Q: What are the two sequences?

A: The target is a ricin B lectin domain-containing protein from Nonomuraea, possibly a single domain of it: MSKPKTCLNAISASLVFFAPLPATFAEHNHLSGPITWIQHKSTGRPVVVERSGFCTPTYPDCLKGRGILLSSFAARPSAEVFQVVDAPAPNAIQIRLILPDSPKQFCLDVAGFRTDAGAPVILWECHTGTNQQWRIEEYYKGPNEGIRRLVGVGSDKCLDVRNPSGGIFFPPPDNASIQIWHCFPDRESVWWRHNQDFTFKF

The binder is a nanobody that starts as: DVQLVESGGGVVQPGGSLRLSCVASGYFFNLYEMGWYRQAPGKEREKVAHIALLFAPTYADSAKGRFTISRDESKNTVYLQMNSLRPEDTAAYYCRARNDVTKVNYWGQGTLVTVSS

Folding the sequences together gives this model.
């Protein structure tokens, strides 16, 4: 009368997994995903949270809506640390800020559930919405090629450093905003890559 | 892992000031909750002050109004500015870093503060 459903087998056709992470990276997170800085490839400048004053631990909601920025300083050993964790959508991750003593978890979030190019990326309390979910794409798969693009699940747009000067010869401004933008074509993107090229550092 | 080196201790008269420094070596400085603890002879180690990413510092009651903890992210350094020092502030002062993911504590070697006439 009733047939066993096998739809789950087809859905689970090996697509739940992220790109493999280095073994040493995995050793830092016994119960959850790996920790990392996220750095802009061409400048070495890390992704950070807007410094607009302290919040109290009893009112962590003061952190909601803070901008996600590209730091003015490259190669800092003191950049914000993020934890990459599995997200509800298949093959997706959340990017959680590690924030000592926080009673709440905070994630990279596309503001207002926007899907349009230029929508800002902000810090927001972690939730299950697709505006906090990302897919990792790697441009060059060879030894030591660690350049990554982050594609928003809700928007199908790329994590992007806002650079109104626009040219590949001009670095992003100090404390440039992080936004979503149309993903540049992979194979032809040497000229366009710099705004959307990131490396994960552990 | 992080390694911590304290400095700035010394002998000072009551009412004087000292600035302690704690240099953290390693990566992921913003991962750590940083703090100052002290231990007087014959007493248990006690918290003096705490600081972490994006949150306001907190202080033990004995330190409020006299001590200020701060951090310089560009130098991976935490400071304790101690003003209006009293003889009861005499102790070994220790820097602590707590890894917020693993909950492991790291301690420096300590720096001695003596407040006496």
């Amino acid at each position: 009368m009733s047939k066993p459903k096998t739809c789950l087998n087809a859905i689970s056709a090996s697509l739940v997994f992220f790109a493999p992470l280095p073994a040493t990276f995995a050793e830092h997170n016994h119960l959850s995903g790996p920790i990392t800085w996220i750095q802009h490839k061409s400048t070495g400048r890390p992704v950070v949270v807007e410094r607009s004053g302290f919040c109290t631990p009893t009112y962590p909601d003061c952190l909601k809506g803070r901008g996600i920025l590209l730091s003015s300083f490259a190669a800092r050993p003191s950049a914000e640390v993020f934890q990459v964790v599995d997200a509800p959508a298949p093959n997706a991750i959340q990017i959680r800020l590690i924030l000592p003593d926080s009673p709440k978890q905070f994630c990279l979030d596309v503001a207002g559930f926007r899907t349009d190019a230029g929508a800002p990326v902000i810090l927001w309390e972690c939730h299950t919405g697709t505006n906090q979910q990302w897919r990792i794409e790697e441009y060059y798969k060879g030894p030591n090629e660690g350049i990554r693009r982050l594609v928003g699940v809700g928007s199908d747009k790329c994590l992007d450093v806002r650079n109104p000067s626009g040219g590949i010869f001009f670095p992003p401004p100090d404390n440039a905003s992080i936004q979503i933008w149309h993903c540049f074509p992979d194979r032809e993107s040497v000229w366009w890559r710099h705004n959307q090229d990131f490396t994960f550092k552990f | 892992d992080v390694q911590l080196v304290e400095s700035g201790g010394g002998v000072v008269q009551p009412g004087g000031s000292l600035r302690l420094s704690c240099v953290a070596s390693g990566y992921f400085f913003n991962l750590y909750e940083m703090g100052w603890y002290r231990q007087a002879p014959g007493k248990e180690r006690e918290k003096v002050a705490h600081i972490a990413l994006l949150f306001a510092p907190t202080y033990a009651d004995s330190a409020k109004g006299r001590f200020t903890i701060s951090r310089d992210e560009s130098k991976n350094t935490v400071y304790l500015q101690m003003n209006s020092l009293r003889p009861e502030d005499t102790a070994a002062y220790y820097c602590r870093a707590r890894n917020d993911v693993t909950k492991v504590n790291y301690w420096g070697q300590g720096t001695l503060v003596t407040v006496s006439s």

Numbering is sequential along each chain, not by an antibody scheme.

Q: Where is the site?

A: It spans target strands bearing Ile35 to Trp37 and Val49, and loops around Cys55, Pro77 to Val81 and Ile98 to Ser102. The binder meets it mainly through CDR1 and CDR2. All structures and outcomes here are predictions from a structural model, plausible but unverified. Each round makes substitutions in the binder and is compared with the parent sequence, the best design so far.

Q: Round 1 is p.Tyr27Phe + p.Asn30Glu + p.Leu53Ile + p.Phe55Arg. On the target, these CDR1 and CDR2 residues respectively contact Trp37; Ser78 to Glu80; Glu80 and Leu99; and a largely nonpolar patch around Pro57. What happens?

A: Predicted binding is greatly reduced, and no reliable pose emerges. Placing charges near target Glu80 and in the nonpolar patch may be costly, but no substitution can be singled out.

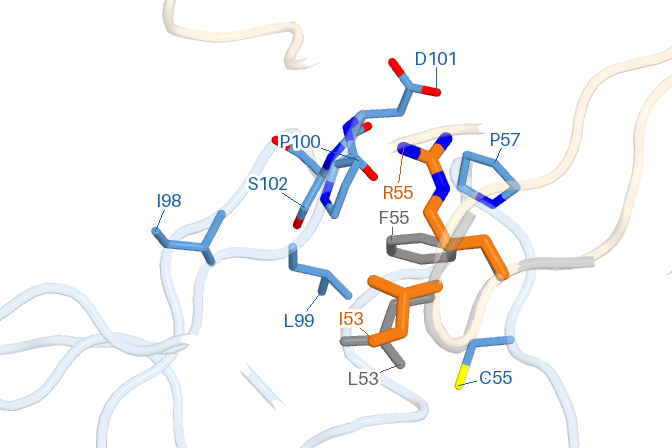
The p.Phe55Arg and p.Leu53Ile substitutions are overlaid on the parent's pose near target Cys55, Pro57 and Leu99, with old side chains gray, new ones orange and target residues blue. These views use one predicted model apiece and draw its polar contacts as dashes; only those that persist from model to model count as bonds in the text.

Q: Round 2 is p.Asp100Ser in CDR3. The aspartate rests against target Pro100, close to target Asp101.

A: This is predicted to be beneficial and becomes the parent sequence. Serine keeps the proline contact, while binder His50 and Phe55 now reach target Asp101. Relief of repulsion between the acids is the likely reason.

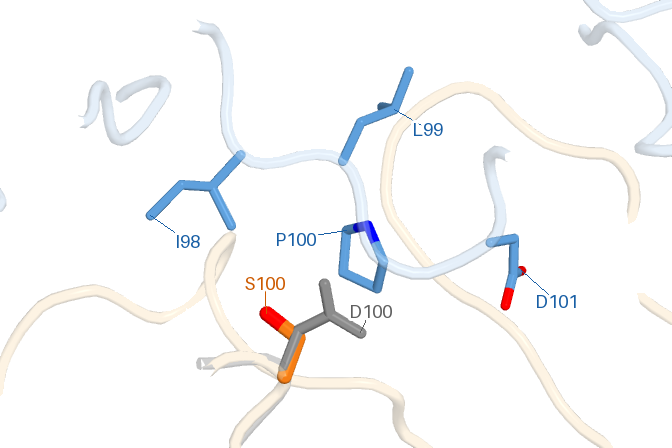
Here p.Asp100Ser appears beside target Pro100 and Asp101.

Q: What about round 3, p.Phe55Leu? The ring touches target Cys55 to Pro57, Leu63, Leu99, Asp101 and Ser102.

A: Predicted binding is reduced. Leucine retains only target Cys55 and Pro57, probably covering too little of the patch in this setting.

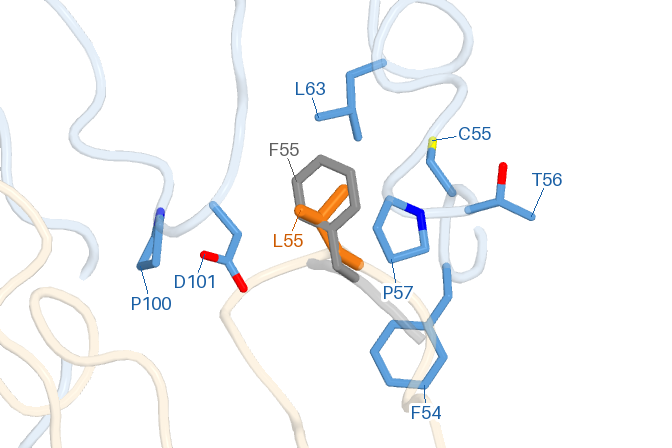
The view shows p.Phe55Leu with target Cys55, Pro57 and Leu63.

Q: Round 4 combines p.Phe28Tyr + p.His50Asn + p.Ala52Gly + p.Phe55Leu. Binder Phe28 lies across target Ile35 to Trp37 and Val81, His50 hydrogen-bonds to target Asp101, Ala52 touches target Pro100, and Phe55 covers the same patch.

A: The set is predicted to be advantageous and is carried forward. Tyr28 keeps the ring contacts and adds a hydrogen bond to the backbone of target Lys201. Asn50 has no stable contact, but the Gly52 backbone bonds to target Asp101. Leu55 now also reaches target Pro60, Leu63 and Asp101. Since leucine alone was unfavorable, its companions presumably compensate or reseat the loop, though their shares are unknown.

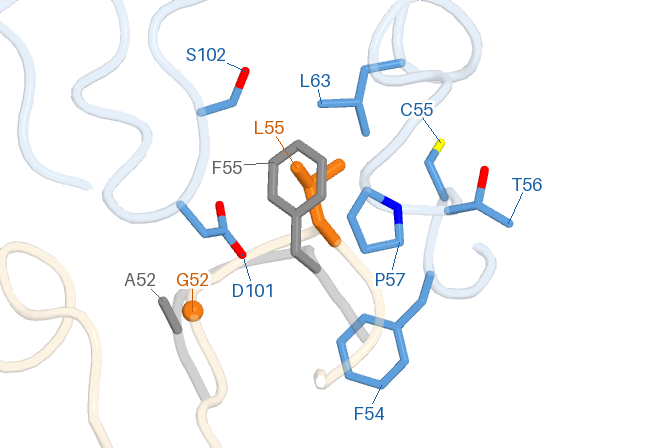
Both p.Phe55Leu and p.Ala52Gly are drawn near target Pro57, Leu63 and Asp101.

Q: Round 5 is p.Leu53Asn, where leucine sits against target Glu80 and Pro100.

A: The change is predicted to be strongly deleterious. Asparagine hydrogen-bonds to target Arg51 and Glu80, but binder Gly52 loses its bond, and binder Leu54 and Leu55 lose some packing. The new bonds apparently cannot replace a nonpolar side chain that seats CDR2.

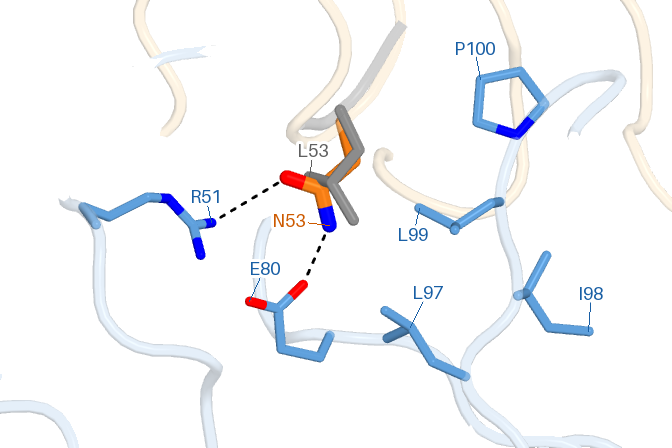
Target Arg51, Glu80 and Pro100 surround p.Leu53Asn.

Q: In round 6, p.Asn30Ile replaces a residue touching target Ala79. How does it fare?

A: Predicted binding is sharply reduced, and the binder cannot be placed with confidence. Asn30 hydrogen-bonded to this target loop in the starting design, which an isoleucine side chain cannot do, so polarity may matter here.

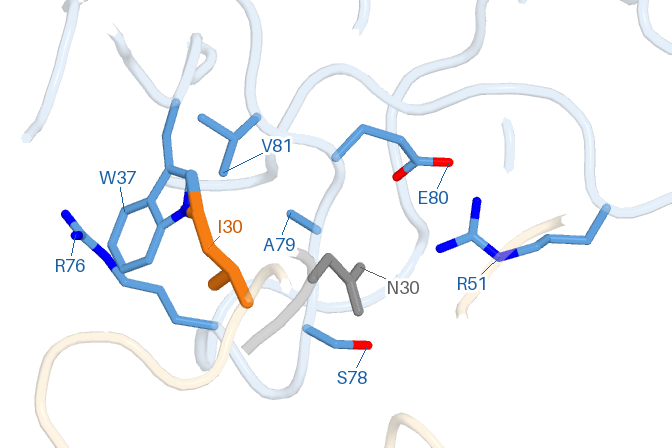
This close-up places p.Asn30Ile by target Ser78, Ala79 and Glu80.

Q: Round 7 is p.Val101Asn in CDR3. Valine only grazes target Ile35 and Ile98.

A: It is predicted to be damaging. Asparagine brushes target Ile35 and Gln83. A polar amide may suit the isoleucines less well, but such faint contacts explain little.

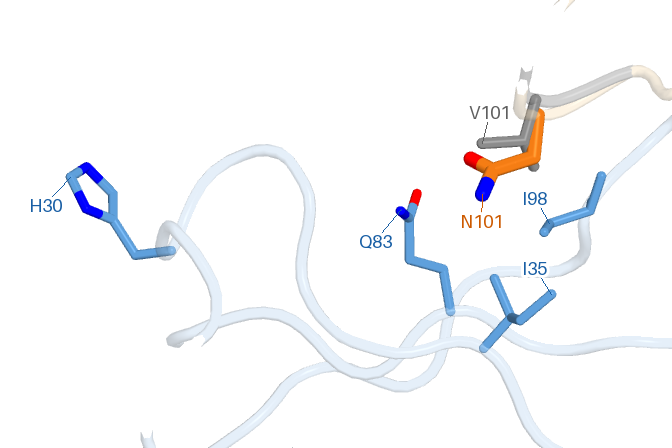
Target Ile35, Gln83 and Ile98 accompany p.Val101Asn.

Q: Round 8 is p.Tyr28Leu. Tyrosine spans target Ile35 to Trp37 and Val81, and bonds to target Lys201.

A: Predicted binding is greatly reduced. Leucine keeps target Trp37 and Val81 but loses the rest. It seems to lack the reach and flat face that this strand surface needs.

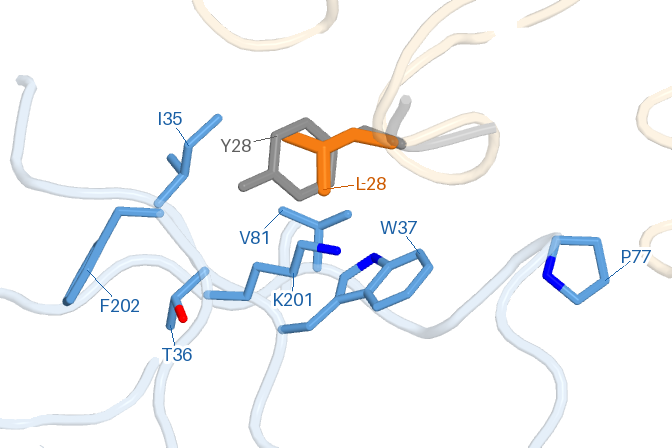
Here p.Tyr28Leu is shown with target Ile35, Trp37, Val81 and Lys201.

Q: And round 9, p.Leu31Phe? This CDR1 leucine nestles against target Ile35 and Val81.

A: That is predicted to be highly damaging. The pose shifts, phenylalanine merely skims target Pro77 and Ser78, and binder Tyr28 loses target Ile35, Val81 and Lys201. The ring is probably too bulky for the space.

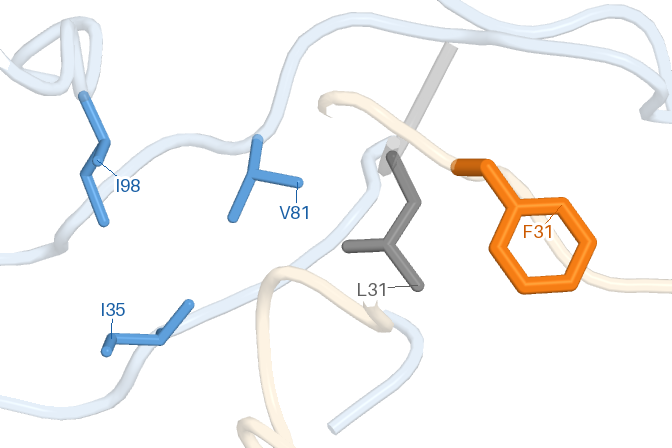
The view shows p.Leu31Phe alongside target Ile35, Val81 and Ile98.

Q: Round 10 is p.Asn30Asp, again at the residue touching target Ala79.

A: A strongly deleterious effect is predicted. The binder shifts, aspartate makes only glancing contact with target Val81, and binder Tyr28 leaves target Ile35, Trp37 and Val81. Like isoleucine, aspartate lacks a side-chain hydrogen-bond donor, which may be the shared problem. Its charge could also repel target Glu80.

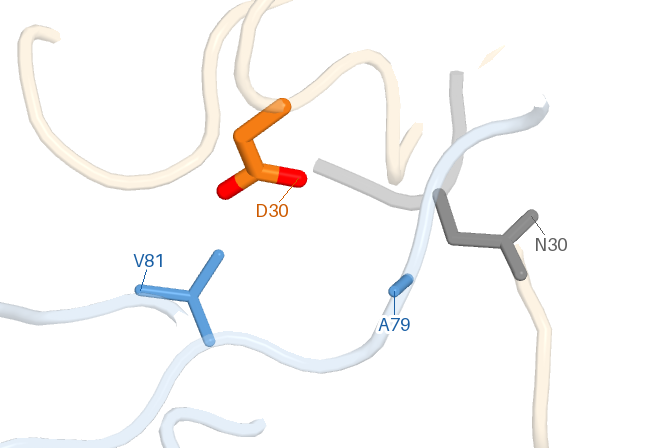
An overlay shows p.Asn30Asp near target Ala79 and Val81.

Q: Round 11 is p.Glu33Ser in CDR1, where glutamate leans on target Pro100.

A: Predicted binding is improved, making this the parent sequence. Ser33 and binder Asn50 both now hydrogen-bond to target Asp101, although a few packing contacts are lost. Exchanging an acid for a small donor probably lets the target's carboxylate settle among polar partners.

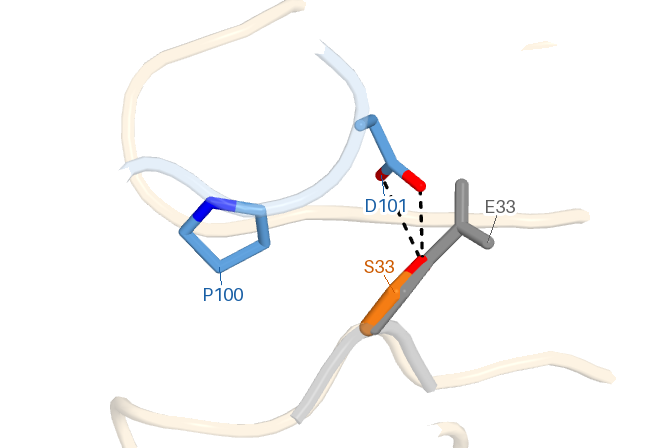
Target Pro100 and Asp101 are drawn with p.Glu33Ser.

Q: Round 12 is p.Phe29Lys. Phenylalanine lies against target Pro77, and their backbones share a hydrogen bond.

A: The substitution is predicted to be severely damaging, leaving no trustworthy pose. Lysine could still make the backbone bond, so the ring itself probably matters, by covering the proline or shaping CDR1.

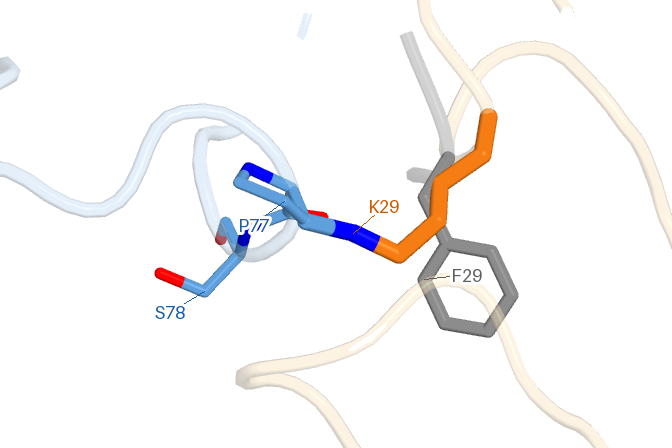
This close-up shows p.Phe29Lys beside target Pro77 and Ser78.

Q: Round 13 is p.Leu31Val + p.Tyr32Phe + p.Ile51Thr + p.Leu55Ile. Binder Leu31 contacts target Ile35, Val81 and Ile98, Tyr32 grazes target Pro100, Ile51 grazes target Phe54 and Asp101, and Leu55 covers the target's Pro57 patch.

A: Predicted binding is much reduced, and the pose is different. Val31 meets target Val81, Ile98 and Pro100, Phe32 brushes target Ala19, Thr51 has no lasting contact, and Ile55 keeps only target Asp101. The new β-branched residues may distort the loops, but the effects cannot be separated.

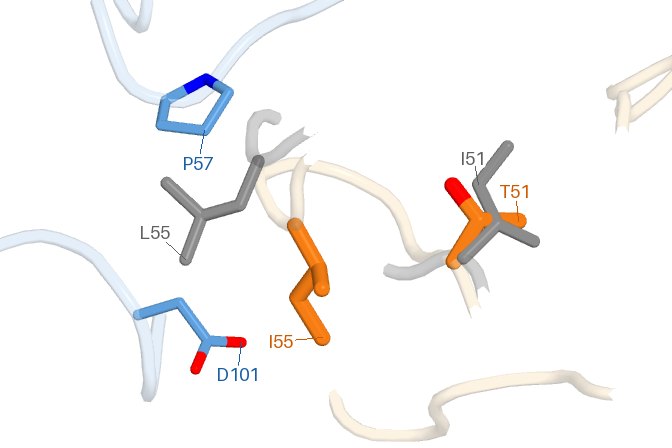
An overlay shows p.Leu55Ile and p.Ile51Thr with target Pro57 and Asp101.

Q: Round 14 is p.Leu55Met. Leucine touches target Cys55, Pro57, Pro60, Leu99 and Asp101.

A: This is predicted to be deleterious. Methionine trades target Pro60 and Asp101 for Thr56 and Ser102, while binder Phe29, Asn30 and Gly52 lose hydrogen bonds. The longer chain may nudge both loops out of alignment.

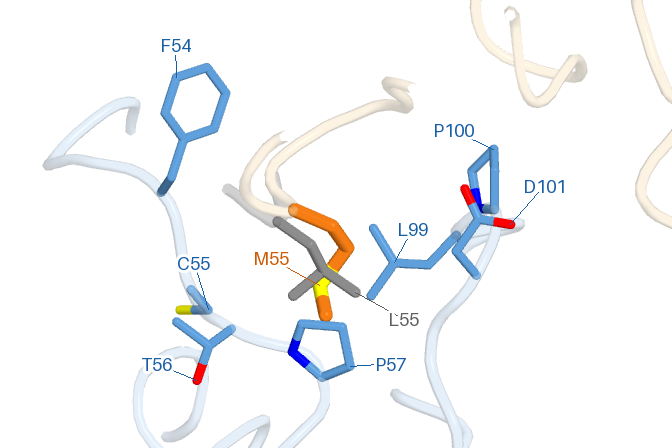
Target Cys55, Pro57 and Leu99 frame p.Leu55Met.

Q: What does p.Tyr28Asp do in round 15? Tyrosine still spans the target's Ile35 to Trp37 strand, Val81 and Lys201.

A: Predicted binding is reduced. Aspartate touches only target Trp37, and binder Phe29 loses its backbone bond. Loss of the ring is again the likely cause, though the contacts do not explain why leucine costs more.

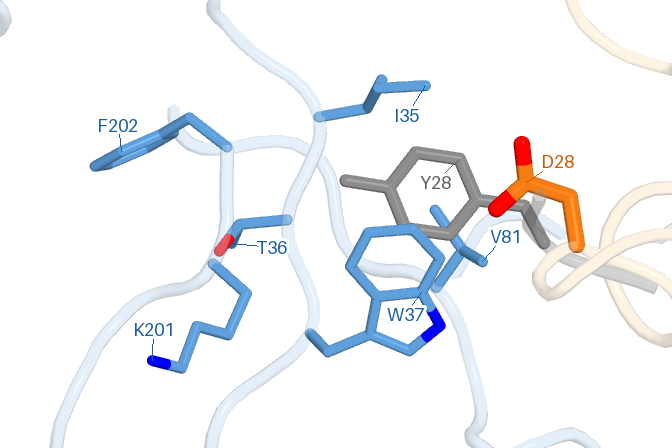
Here p.Tyr28Asp appears with target Ile35, Trp37 and Val81.

Q: Round 16 is p.Asn50Tyr, at a CDR2 residue hydrogen-bonded to target Asp101.

A: The exchange is predicted to be damaging. Tyrosine presses against that aspartate without bonding to it, and binder Gly52 and Phe29 lose their backbone bonds. The large ring probably crowds this polar cluster.

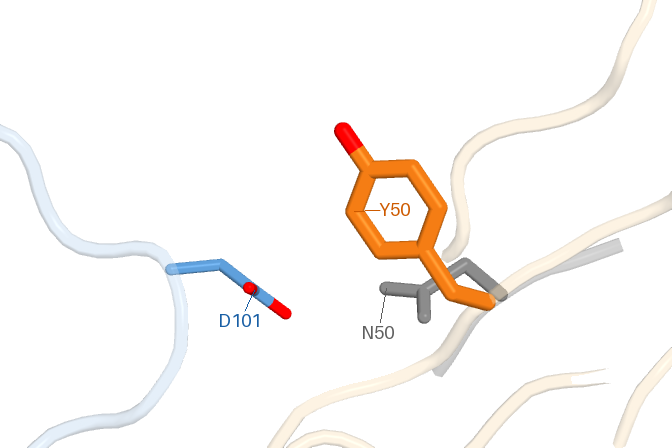
The view pairs p.Asn50Tyr with target Asp101.

Q: Round 17 is p.Tyr28Asn + p.Ser33Glu + p.Leu53Pro + p.Leu55Phe. On the target, the old residues respectively contact the Trp37 strand; Asp101; Glu80 and Pro100; and the Pro57 patch.

A: Predicted binding is drastically reduced, with no dependable pose. The set removes the ring at binder position 28 and undoes the favorable Ser33, and proline may strain CDR2. Any of these could contribute.

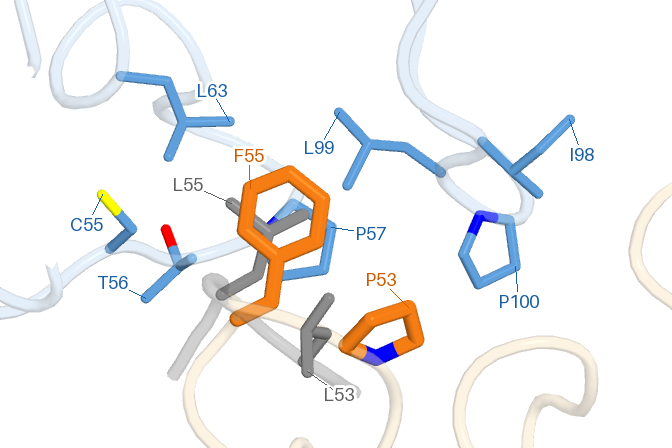
Both p.Leu55Phe and p.Leu53Pro are shown near target Pro57, Leu99 and Pro100.

Q: Round 18 is p.Ser100Leu. Serine lightly touches target Ile98 and Pro100.

A: It is predicted to be strongly deleterious. Leucine makes firmer contact with both, but binder Tyr28 loses target Ile35, Val81 and Lys201. Extra bulk in CDR3 may lever CDR1 away.

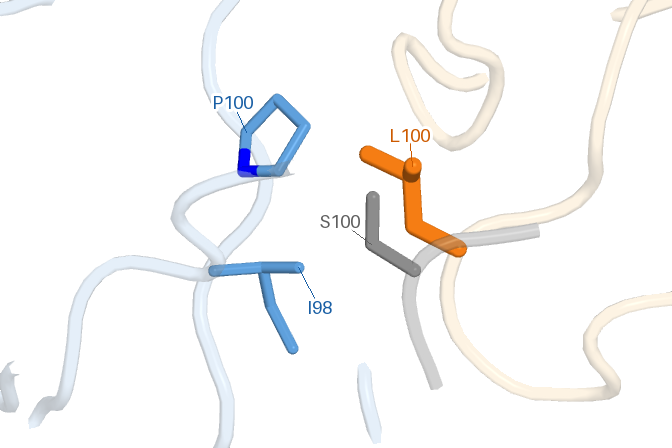
Target Ile98 and Pro100 flank p.Ser100Leu.

Q: Which design is best overall?

A: The round 11 design, carrying p.Phe28Tyr + p.Glu33Ser + p.His50Asn + p.Ala52Gly + p.Phe55Leu + p.Asp100Ser. Its predicted binding is greatly improved over the start, and its interface is modelled with confidence.

Its sequence is: DVQLVESGGGVVQPGGSLRLSCVASGYYFNLYSMGWYRQAPGKEREKVANIGLLLAPTYADSAKGRFTISRDESKNTVYLQMNSLRPEDTAAYYCRARNSVTKVNYWGQGTLVTVSS

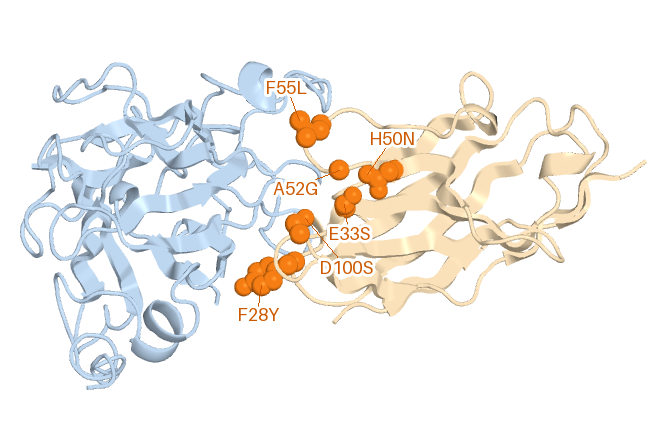
The whole final complex has the target in pale blue, the binder in pale orange and side chains that differ from the start as orange spheres.

Q: What does this target want from a binder?

A: In CDR1, the predictions favor an aromatic residue at 28 across the target's Trp37 strand, Phe29 against target Pro77, a neutral amide at 30 bonding to target Ser78 through Glu80, and a leucine-sized residue at 31.

Around target Asp101, they favor small, uncharged binder residues: Ser33, Asn50 and the Gly52 backbone as donors, with Ser100 nearby. Glycine's benefit is never isolated.

In CDR2, they favor nonpolar side chains at 53 and 55, where the choice of leucine at 55 depends on the accompanying substitutions. Binder Leu54 and Ala56, never varied, make backbone bonds to target Cys55. In CDR3, valine is preferred to asparagine at 101.

They disfavor acids near target Asp101 or at binder position 30, loss of the rings at binder 28 and 29, and added bulk at binder 31, 50 or 100. A new contact is not expected to help if it dislodges those already holding CDR1 and CDR2 in place.